# Redesigning a nanobody CDR3 loop against a PemK/MazF family toxin

The target is a type II toxin-antitoxin system toxin of the PemK/MazF family, from Chloroflexota. Toxins of this family are typically ribonucleases, held in check by a partner antitoxin.

The site poses a mixed chemical problem. Aromatic side chains and prolines offer nonpolar surface, but lysines and arginines are threaded between them. A binder has to cover the greasy parts without stranding the positive charges, and it has to do so largely with one loop. The binder here is a nanobody, and that loop is its CDR3.

Every structure and every outcome below was computed by a structure prediction model; none was measured in an assay.

Target sequence: MPSSTTYEAGDVVLVWFRFSGGKGAKKRPAVILSVDPYHRSRADTIIIALTTKMQNAYFGDYDLLDWQAAGLPSPSRSKGVIQTIERATIERVFGQLSARDMAALRDSVRLILGL

Starting nanobody sequence: EVQLVESGGGLVQPGGSLRLSCTASGMTSDTFKLGWYRQAPGNQRELAATISSSGSIKYADSVKGRFTISRDKNTVYLQMNSLKPEDTAVYYCHLELIYNQFDSEMYWGQGTQVTVSS

Modelled complex:
């Protein structure tokens, strides 16, 4: 019974992403972006979606180098789909991104957000 | 494009019956769960009944024995018997399309009102 009541930035988790327009959702691996002080102050976490669809890259996408070490079953790419979700809705933890993948992912997020 | 077309609902007296239907189209997986959730005013949306593509059925305890879910291809029916005032809610058709253990989509209908009162 794997149970994690604490989540960290860089954790790779399985979650539901809501579609724009509110009519549905998609279950996908995601990376936790938000940090411990954020999690201690509320029940939420901020995540970015991962995909195995590698055909069309968009601005700010990042292909994980160490996807297998992170617990993912296939080569994976981060998408610029960022959402806030309740941590209680996280279904499981796959693992964590490597330090180099997390650093590169953070750079991609800075670019997307103009920071 | 996935579409859910739901019908049924209305006002009935306690002890009465209603039949809901929902047809799913545009499905991109043969593995799915289709059924209803309901939401009473001021409450969270909760499962009422669901049936899978393999025929597996699940009911909420509160409706067991009174509600019967059935499926004919991509249309699901909910027969609601012995209705009580606490069954008053908006009933939402719900579809989960399952591609693999890490890849699913879910969709909601627009909802249909069921009101049980004298």
């Amino acid at each position: 019974m794997p149970s994690s009541t604490t989540y960290e930035a860089g954790d790779v988790v399985l979650v539901w992403f809501r579609f724009s327009g509110g009519k549905g959702a998609k279950k996908r691996p995601a990376v936790i972006l938000s940090v411990d002080p954020y999690h201690r102050s509320r029940a939420d976490t901020i995540i970015i979606a991962l995909t195995t669809k590698m055909q069309n890259a968009y601005f700010g996408d990042y292909d994980l180098l160490d996807w297998q070490a992170a617990g993912l079953p296939s080569p994976s790419r981060s998408k610029g789909v960022i959402q806030t979700i309740e941590r209680a809705t996280i279904e499981r933890v796959f693992g964590q991104l490597s330090a180099r993948d997390m650093a590169a992912l953070r750079d991609s997020v800075r670019l997307i957000l103009g920071l | 494009e996935v579409q859910l077309v739901e019908s049924g609902g209305g006002l009935v007296q306690p002890g009465g019956s209603l039949r809901l239907s929902c047809t799913a189209s545009g499905m991109t997986s043969d593995t799915f769960k289709l059924g209803w959730y309901r939401q009473a005013p001021g409450n969270q949306r909760e499962l009422a009944a669901t049936i899978s593509s393999s025929g597996s059925i699940k009911y909420a305890d509160s409706v067991k024995g009174r509600f019967t879910i059935s499926r004919d291809k991509n249309t699901v029916y909910l027969q609601m018997n012995s209705l009580k005032p606490e069954d008053t809610a908006v009933y939402y058709c719900h579809l989960e399309l399952i591609y693999n253990q890490f890849d699913s989509e879910m969709y909601w209908g627009q909802g249909t009102q069921v009101t049980v009162s004298s």

Numbering runs sequentially along each chain, not by an antibody scheme. On the target, strands supply Leu14, Trp16, Gly24 to Pro29 and Phe94, while loops supply Phe19, Lys23, Pro73 and Arg92.

In the starting nanobody, all the main contacts came from CDR3. Glu96 lay against the target's Trp16, and Phe102 against Pro73 and Phe94. Ser104 sat on Lys27 and shared a backbone-backbone hydrogen bond with it. Glu105 formed a salt bridge with Lys26 and also touched Phe19. Met106 covered Trp16 and Ala25, with a backbone-backbone hydrogen bond to Ala25, and Tyr107 rested on Phe19.

## S104D

The first candidate changed Ser104, the CDR3 residue lying on the target's Lys27 and paired with it backbone to backbone. Asp adds a negative charge at that spot.

The swap is predicted to be deleterious, and Ser104 was kept. The model gave no reliable placement for Asp104, so its contacts cannot be read. An acid near a lysine might have looked attractive, so simple charge pairing does not account for the result.

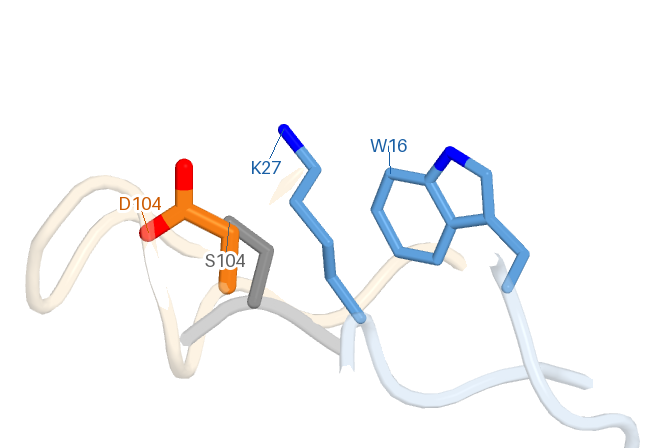
Close-up of S104D, with the old side chain in gray, the new one in orange, and the target's Trp16 and Lys27 in blue. Throughout, dashed lines are the polar contacts of just the one model drawn; the text counts only contacts that most of the models share.

## Q101W + D103H + Y107W

This candidate carried three CDR3 swaps. Gln101 had made only slight contact with the target's Leu14 and Arg92, and Asp103 had grazed Lys26, Lys27 and Arg28. Tyr107 had rested on Phe19.

Together, the three are predicted to be advantageous, and all were carried forward. Trp101 now lay against Arg92 and Phe94, His103 against Lys26, and Trp107 against Phe19. The added aromatic surface probably helped, though the trial cannot divide the credit among the swaps.

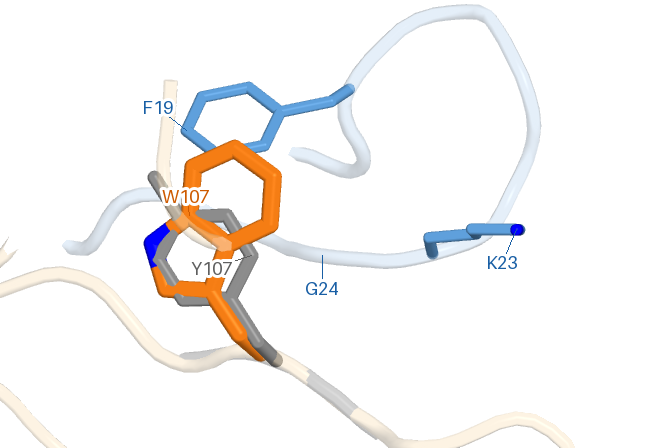
Close-up of Y107W beside the target's Phe19, Lys23 and Gly24.

## W101E + F102E + S104Q

Next came three swaps in the best design so far. Trp101 covered the target's Arg92 and Phe94, Phe102 sat on Pro29 and Pro73, and Ser104 held its backbone-backbone hydrogen bond with Lys27.

By the score this candidate was far inferior, and none of it was kept. No dependable pose emerged for the three new residues. Two aromatics had given way to acids, which suit nonpolar surface poorly; that is a plausible cause, but not an isolated one.

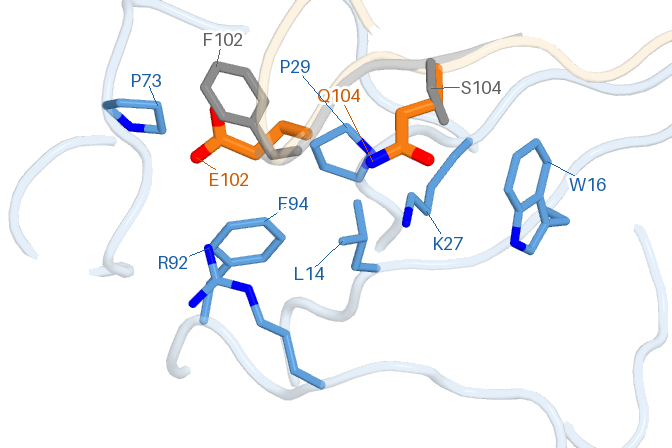
Close-up of F102E and S104Q, with the target's Leu14, Trp16, Lys27, Pro29, Pro73, Arg92 and Phe94.

## F102D + H103D + S104L

Here Phe102, on the target's Pro29 and Pro73, became Asp. His103, on Lys26, also became Asp, and Ser104, bonded through its backbone to Lys27, became Leu.

The trio is predicted to bind much worse, so the best design so far stood. Again the model could not place the changed residues with confidence. Losing the nonpolar ring at 102 may have contributed, but three swaps came at once.

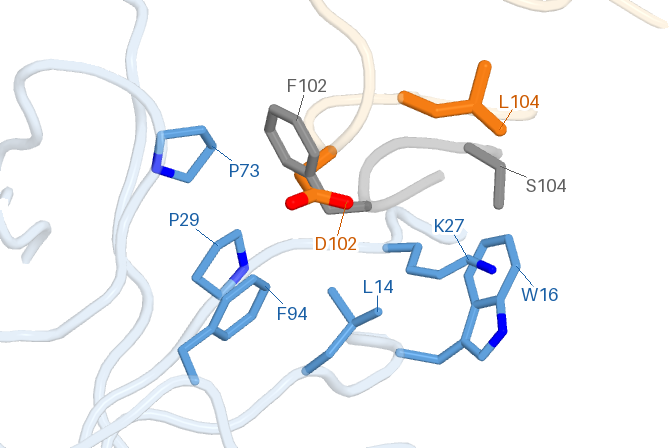
Close-up of F102D and S104L, with the target's Leu14, Trp16, Lys27, Pro29, Pro73 and Phe94.

## E96H

This single swap lay at the start of CDR3, where Glu96 packed against the target's Trp16. His replaces the acid with an aromatic ring.

It is expected to enhance affinity, and His96 was carried forward. Curiously, His96 itself made less contact with Trp16 than Glu96 had. Elsewhere, Trp101 gained Pro73 and His103 gained Arg28, so the benefit may have come through the rest of the loop rather than through position 96 directly.

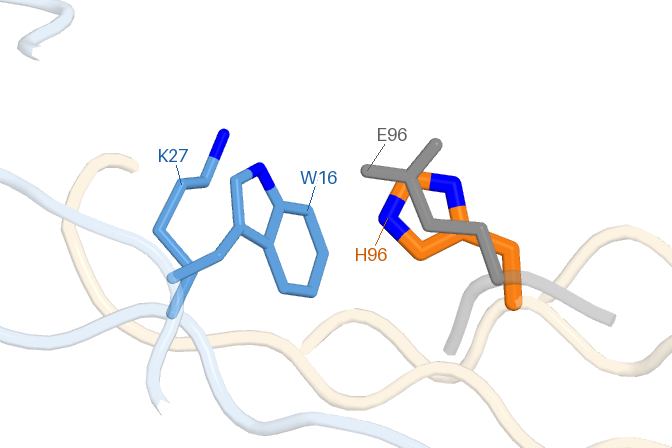
Close-up of E96H near the target's Trp16 and Lys27.

## F102T + M106N + W107Y

Three CDR3 residues changed together. Phe102 covered the target's Pro29, Pro73 and Phe94. Met106 lay on Trp16 and Ala25, with a backbone-backbone hydrogen bond to Ala25, and Trp107 touched Phe19 and Lys23.

The combination is predicted to be strongly damaging, and it was dropped. None of the replacements had a trustworthy position. Thr and Asn are smaller or more polar than the residues they replaced, which would suit this nonpolar surface less well, but the separate effects are unknown.

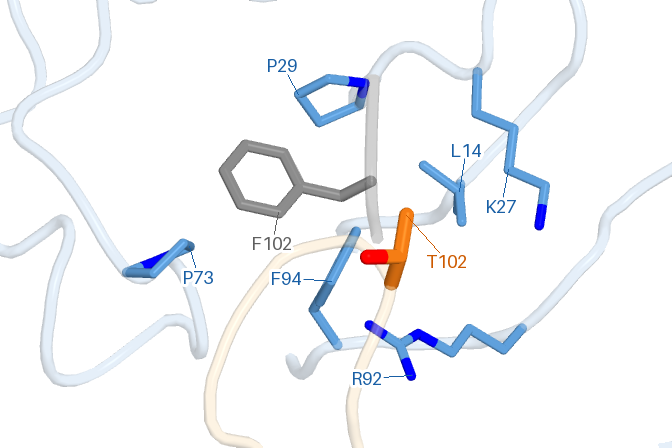
Close-up of F102T, with the target's Leu14, Lys27, Pro29, Pro73, Arg92 and Phe94.

## W101I + F102M + S104N

This candidate replaced two aromatics with nonpolar, non-aromatic residues. Trp101 had covered the target's Pro73, Arg92 and Phe94, and Phe102 had covered Pro29, Pro73 and Phe94. Ser104, with its backbone-backbone bond to Lys27, became Asn.

A large loss in affinity is expected, and the best design so far was unchanged. The new residues could not be located reliably. Since Ile and Met are both nonpolar, greasiness alone was evidently not enough to rescue this set; lost aromatic surface is one possible reason.

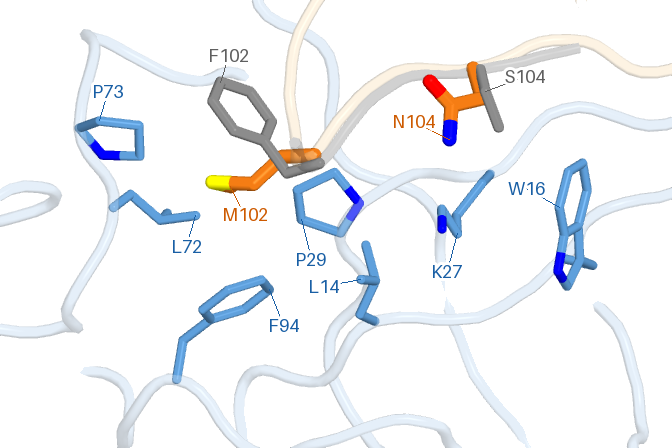
Close-up of F102M and S104N, with the target's Leu14, Trp16, Lys27, Pro29, Leu72, Pro73 and Phe94.

## W101Y

Position 101 was then changed alone, from one aromatic to a smaller one. Trp101 lay against the target's Pro73, Arg92 and Phe94.

Tyr is predicted to bind worse here, and Trp101 stayed. Tyr101 kept Arg92 and Phe94 and even gained a hydrogen bond to Arg92, but it no longer reached Pro73. The smaller ring probably covers less of the surface, and the new hydrogen bond did not make up for it.

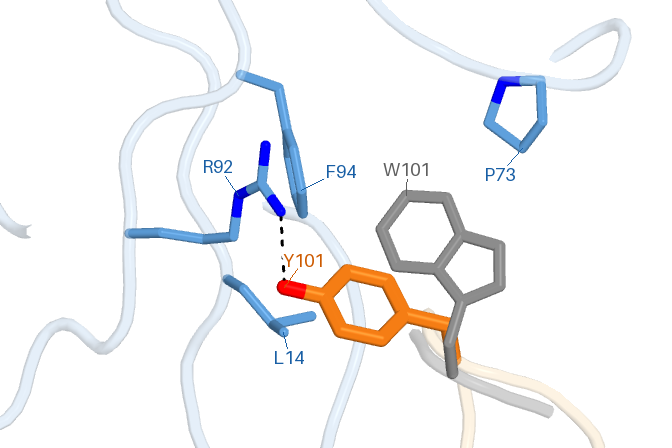
Close-up of W101Y, with the target's Leu14, Pro73, Arg92 and Phe94.

## M106W

Met106 rested on the target's Trp16 and Ala25 and was hydrogen-bonded to Ala25, backbone to backbone. Trp is larger and rigid where Met is flexible.

The swap scored far below the best design so far, and Met106 was retained. Trp106 kept the backbone bond and its contact with Trp16 but lost its packing on Ala25. The bulkier side chain may have fitted less well in this version of the loop.

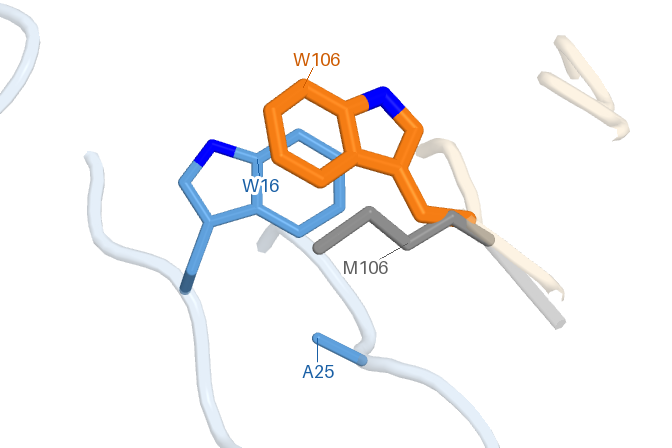
Close-up of M106W against the target's Trp16 and Ala25.

## W101G

This candidate removed the side chain at 101 altogether. As before, Trp101 covered the target's Pro73, Arg92 and Phe94.

The change is predicted to be severely deleterious, and it was not adopted. Gly101 had only a marginal contact with Leu14. With no side chain, it could not replace the nonpolar cover that Trp had provided.

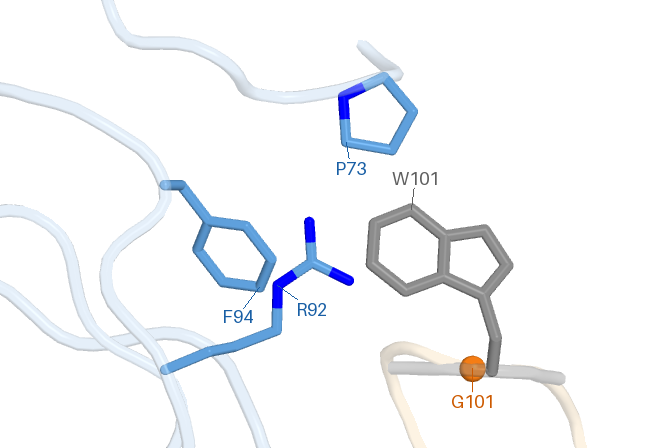
Close-up of W101G, with the target's Pro73, Arg92 and Phe94.

## E105I

Glu105 packed on the target's Lys26 and formed a salt bridge with it. Ile has similar bulk but no charge.

By the score the candidate was inferior, and Glu105 remained. Ile105 touched both Phe19 and Lys26, while Trp101 lost its contact with Pro73. The likely cost was the salt bridge, which a nonpolar side chain cannot form.

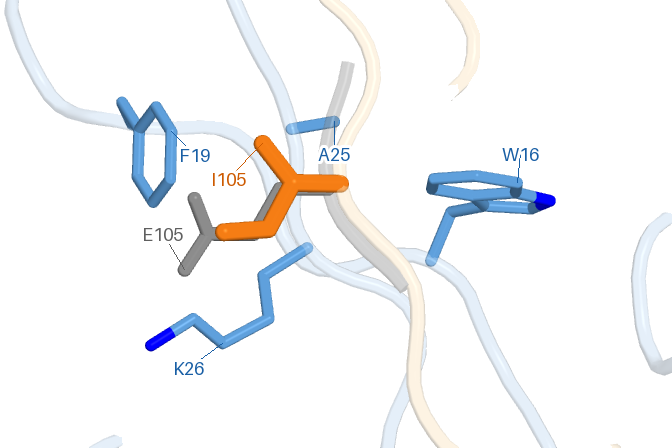
Close-up of E105I, with the target's Trp16, Phe19, Ala25 and Lys26.

## M106V

Position 106 was revisited with a smaller nonpolar residue. Met106 still packed on the target's Trp16 and Ala25 and kept its backbone-backbone bond to Ala25.

Val is predicted to be neutral, and the best design so far kept Met. Val106 reproduced all of these contacts, although His103 lost its packing on Arg28. A compact nonpolar side chain seems to serve here about as well as a longer one.

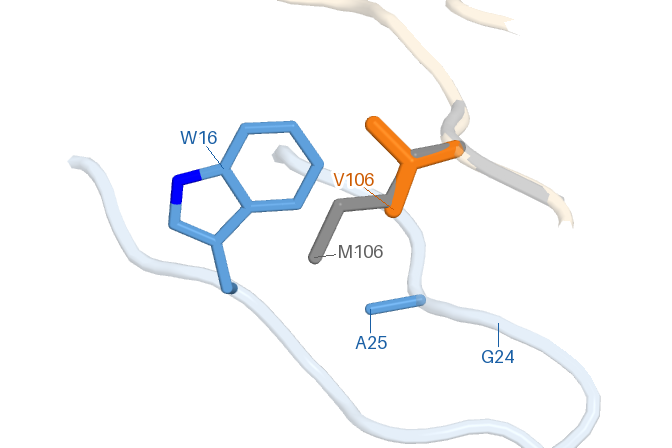
Close-up of M106V, with the target's Trp16, Gly24 and Ala25.

## W101L + S104R + W107F

Trp101 covered the target's Pro73, Arg92 and Phe94, Ser104 was bonded backbone to backbone with Lys27, and Trp107 lay on Phe19 and Lys23. All three changed at once.

The candidate is predicted to be badly damaging, and no part of it was carried forward. The model offered no firm placement for the new residues. Arg104 would bring positive charge close to Lys27, which could be repulsive, but the trial does not separate that from the other two swaps.

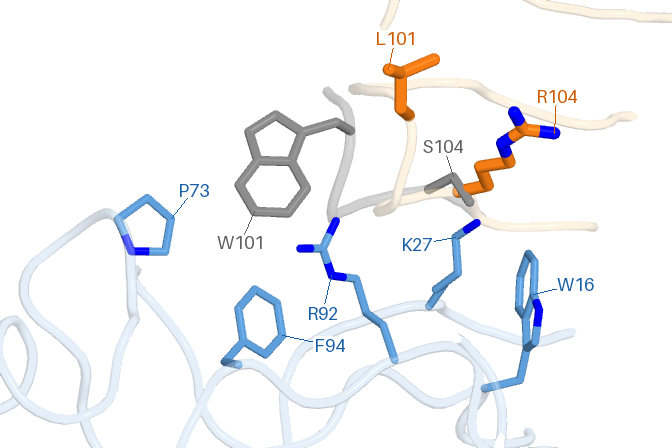
Close-up of S104R and W101L, with the variant laid onto the earlier design's pose, near the target's Trp16, Lys27, Pro73, Arg92 and Phe94.

## S104A

Ser104 was next changed alone, to a residue of similar size without the hydroxyl. Its recorded contact was the backbone-backbone hydrogen bond with the target's Lys27.

This swap is predicted to be beneficial, and Ala104 joined the best design so far. The backbone bond remained and Ala104 also packed on Lys27, while His103 lost its packing on Arg28. A small nonpolar side chain may simply sit more comfortably at this close contact.

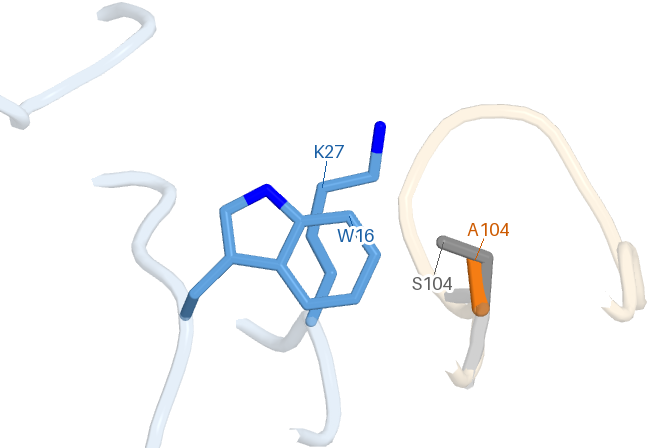
Close-up of S104A beside the target's Trp16 and Lys27.

## A104D

With Ala now at 104, packed on the target's Lys27 and bonded to its backbone, Asp was tried there again.

It is expected to reduce affinity sharply, so Ala104 was kept. As with the earlier Asp, no convincing pose was found. The contacts therefore do not say why an acid is disfavored beside this lysine.

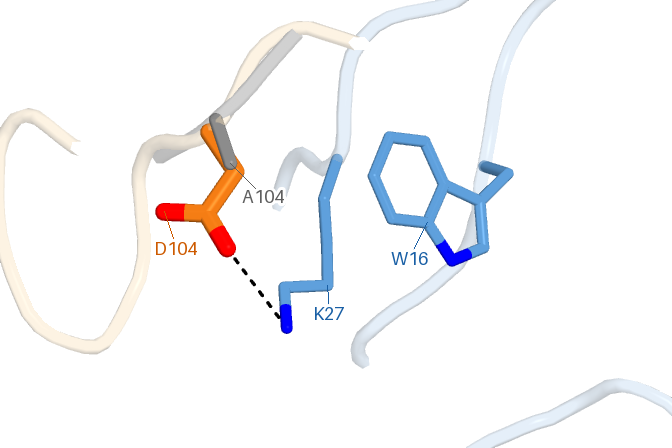
Close-up of A104D beside the target's Trp16 and Lys27.

## H103E + M106W + W107V

Three swaps came together. His103 only skimmed the target's Lys26, Lys27 and Arg28. Met106 packed on Trp16 and held its backbone-backbone bond to Ala25, and Trp107 lay on Phe19 and Lys23.

The set is predicted to be tolerated, scoring level with the best design so far, which was left as it was. Glu103 formed a hydrogen bond with the target's Thr52. Trp106 packed on Trp16, Gly24 and Ala25 and kept the backbone bond, while Val107 made only faint contact with Phe19, Lys23 and Gly24. Gains at 103 and 106 may have offset the loss at 107, but the trial does not show this directly.

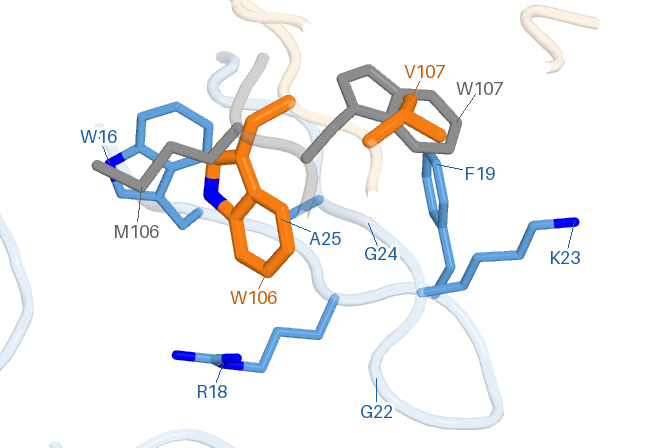
Close-up of M106W and W107V, with the target's Trp16, Arg18, Phe19, Gly22, Lys23, Gly24 and Ala25.

## E105M

Glu105 touched the target's Phe19 and Lys26 and formed a salt bridge with Lys26. Met is flexible and nonpolar.

The swap is predicted to bind far worse, and Glu105 held its place. Met105 still packed on both Phe19 and Lys26. His103 gained Arg28, while Trp107 lost Lys23. With the packing at 105 preserved, the missing salt bridge is again the likeliest explanation.

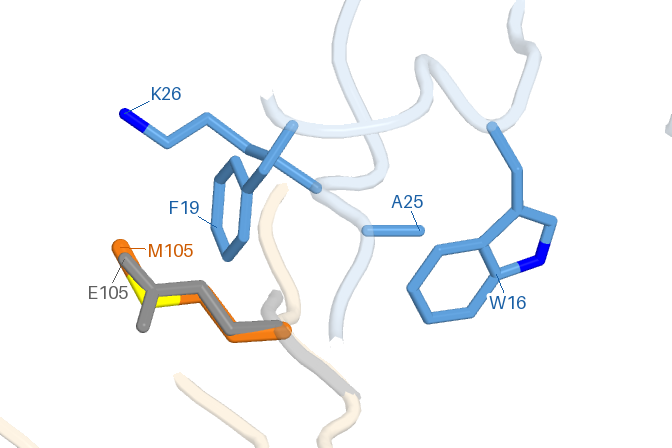
Close-up of E105M, with the target's Trp16, Phe19, Ala25 and Lys26.

## A104L

Ala104, on the target's Lys27, was exchanged for a larger nonpolar residue.

Leu proved far inferior by the score, and Ala104 stayed. Yet Leu104 kept the backbone-backbone bond, still packed on Lys27 and added Trp16, and Trp107 gained Gly24. The contacts do not explain the drop; extra bulk at a tight position is one possibility.

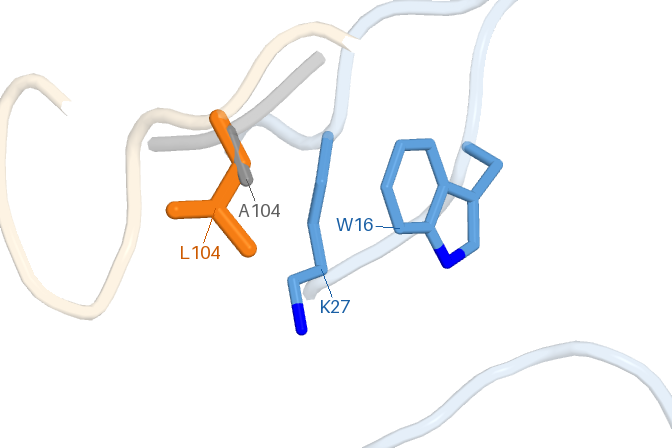
Close-up of A104L beside the target's Trp16 and Lys27.

## A104Y

The last candidate placed a large aromatic residue at 104, where Ala packed on the target's Lys27 and shared the backbone bond.

Tyr is predicted to be highly damaging, and Ala104 was retained. No reliable pose was available for Tyr104. Its size may be the problem, in keeping with the result for Leu.

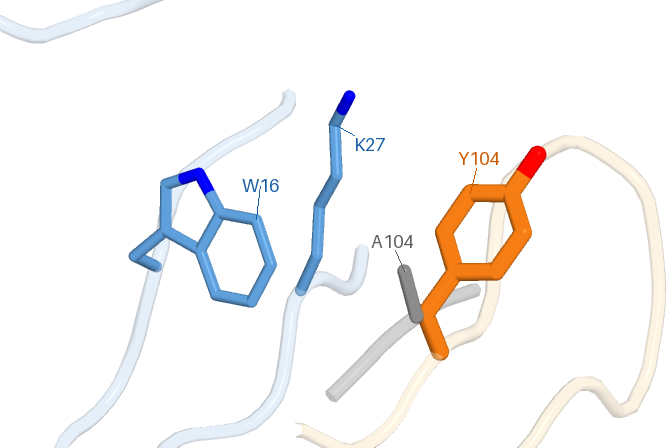
Close-up of A104Y beside the target's Trp16 and Lys27.

## The final design

The best design overall was the one reached with S104A. It combines E96H, Q101W, D103H, S104A and Y107W, and it is predicted to bind far better than the starting nanobody, through an interface modelled with moderate confidence.

Final nanobody sequence: EVQLVESGGGLVQPGGSLRLSCTASGMTSDTFKLGWYRQAPGNQRELAATISSSGSIKYADSVKGRFTISRDKNTVYLQMNSLKPEDTAVYYCHLHLIYNWFHAEMWWGQGTQVTVSS

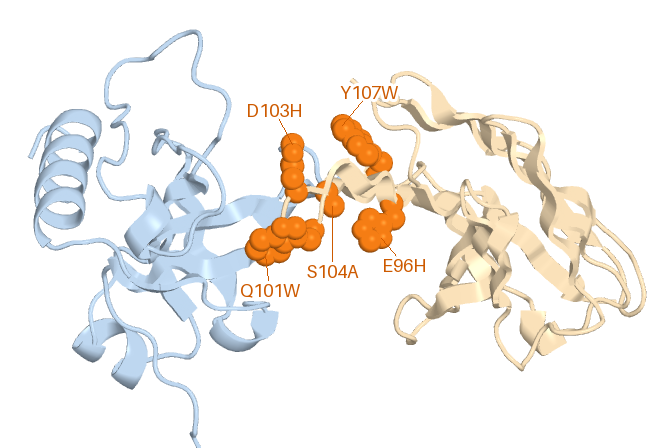
The whole final complex, with the target in pale blue, the binder in pale orange, and the side chains that differ from the start as orange spheres.

## What this target wants from a binder

The predictions favor a CDR3 that puts broad aromatic surface at one end, a small residue in the middle and an acid just after it.

At 101, they favor Trp against the target's Pro73, Arg92 and Phe94. Tyr was worse and Gly much worse when tested alone. Phe102 covers Pro29 and Pro73 and seems worth keeping: every set that replaced it fell sharply, though it was never tested by itself.

At 104, the favored residue is small and uncharged, close against Lys27. Ala surpassed Ser, while Asp, Leu and Tyr all failed as single swaps. At 105, the predictions favor Glu, paired with Lys26; Ile and Met kept the packing but not the salt bridge, and both lost ground.

Position 106 favors a nonpolar side chain on Trp16. Met and Val were equivalent, whereas Trp was poor alone but tolerated within a set. Trp107 covers Phe19 and Lys23, but its own value is unsettled, since it was only ever changed alongside other residues. The same holds for His103, whose contacts are slight. His is favored over Glu at 96, for reasons the contacts leave open.

The predictions advise against bulk or an acid at 104, loss of the charge at 105, and shrinking the aromatic at 101. They also show that added contacts are no guarantee: Leu104 gained packing and still scored far worse.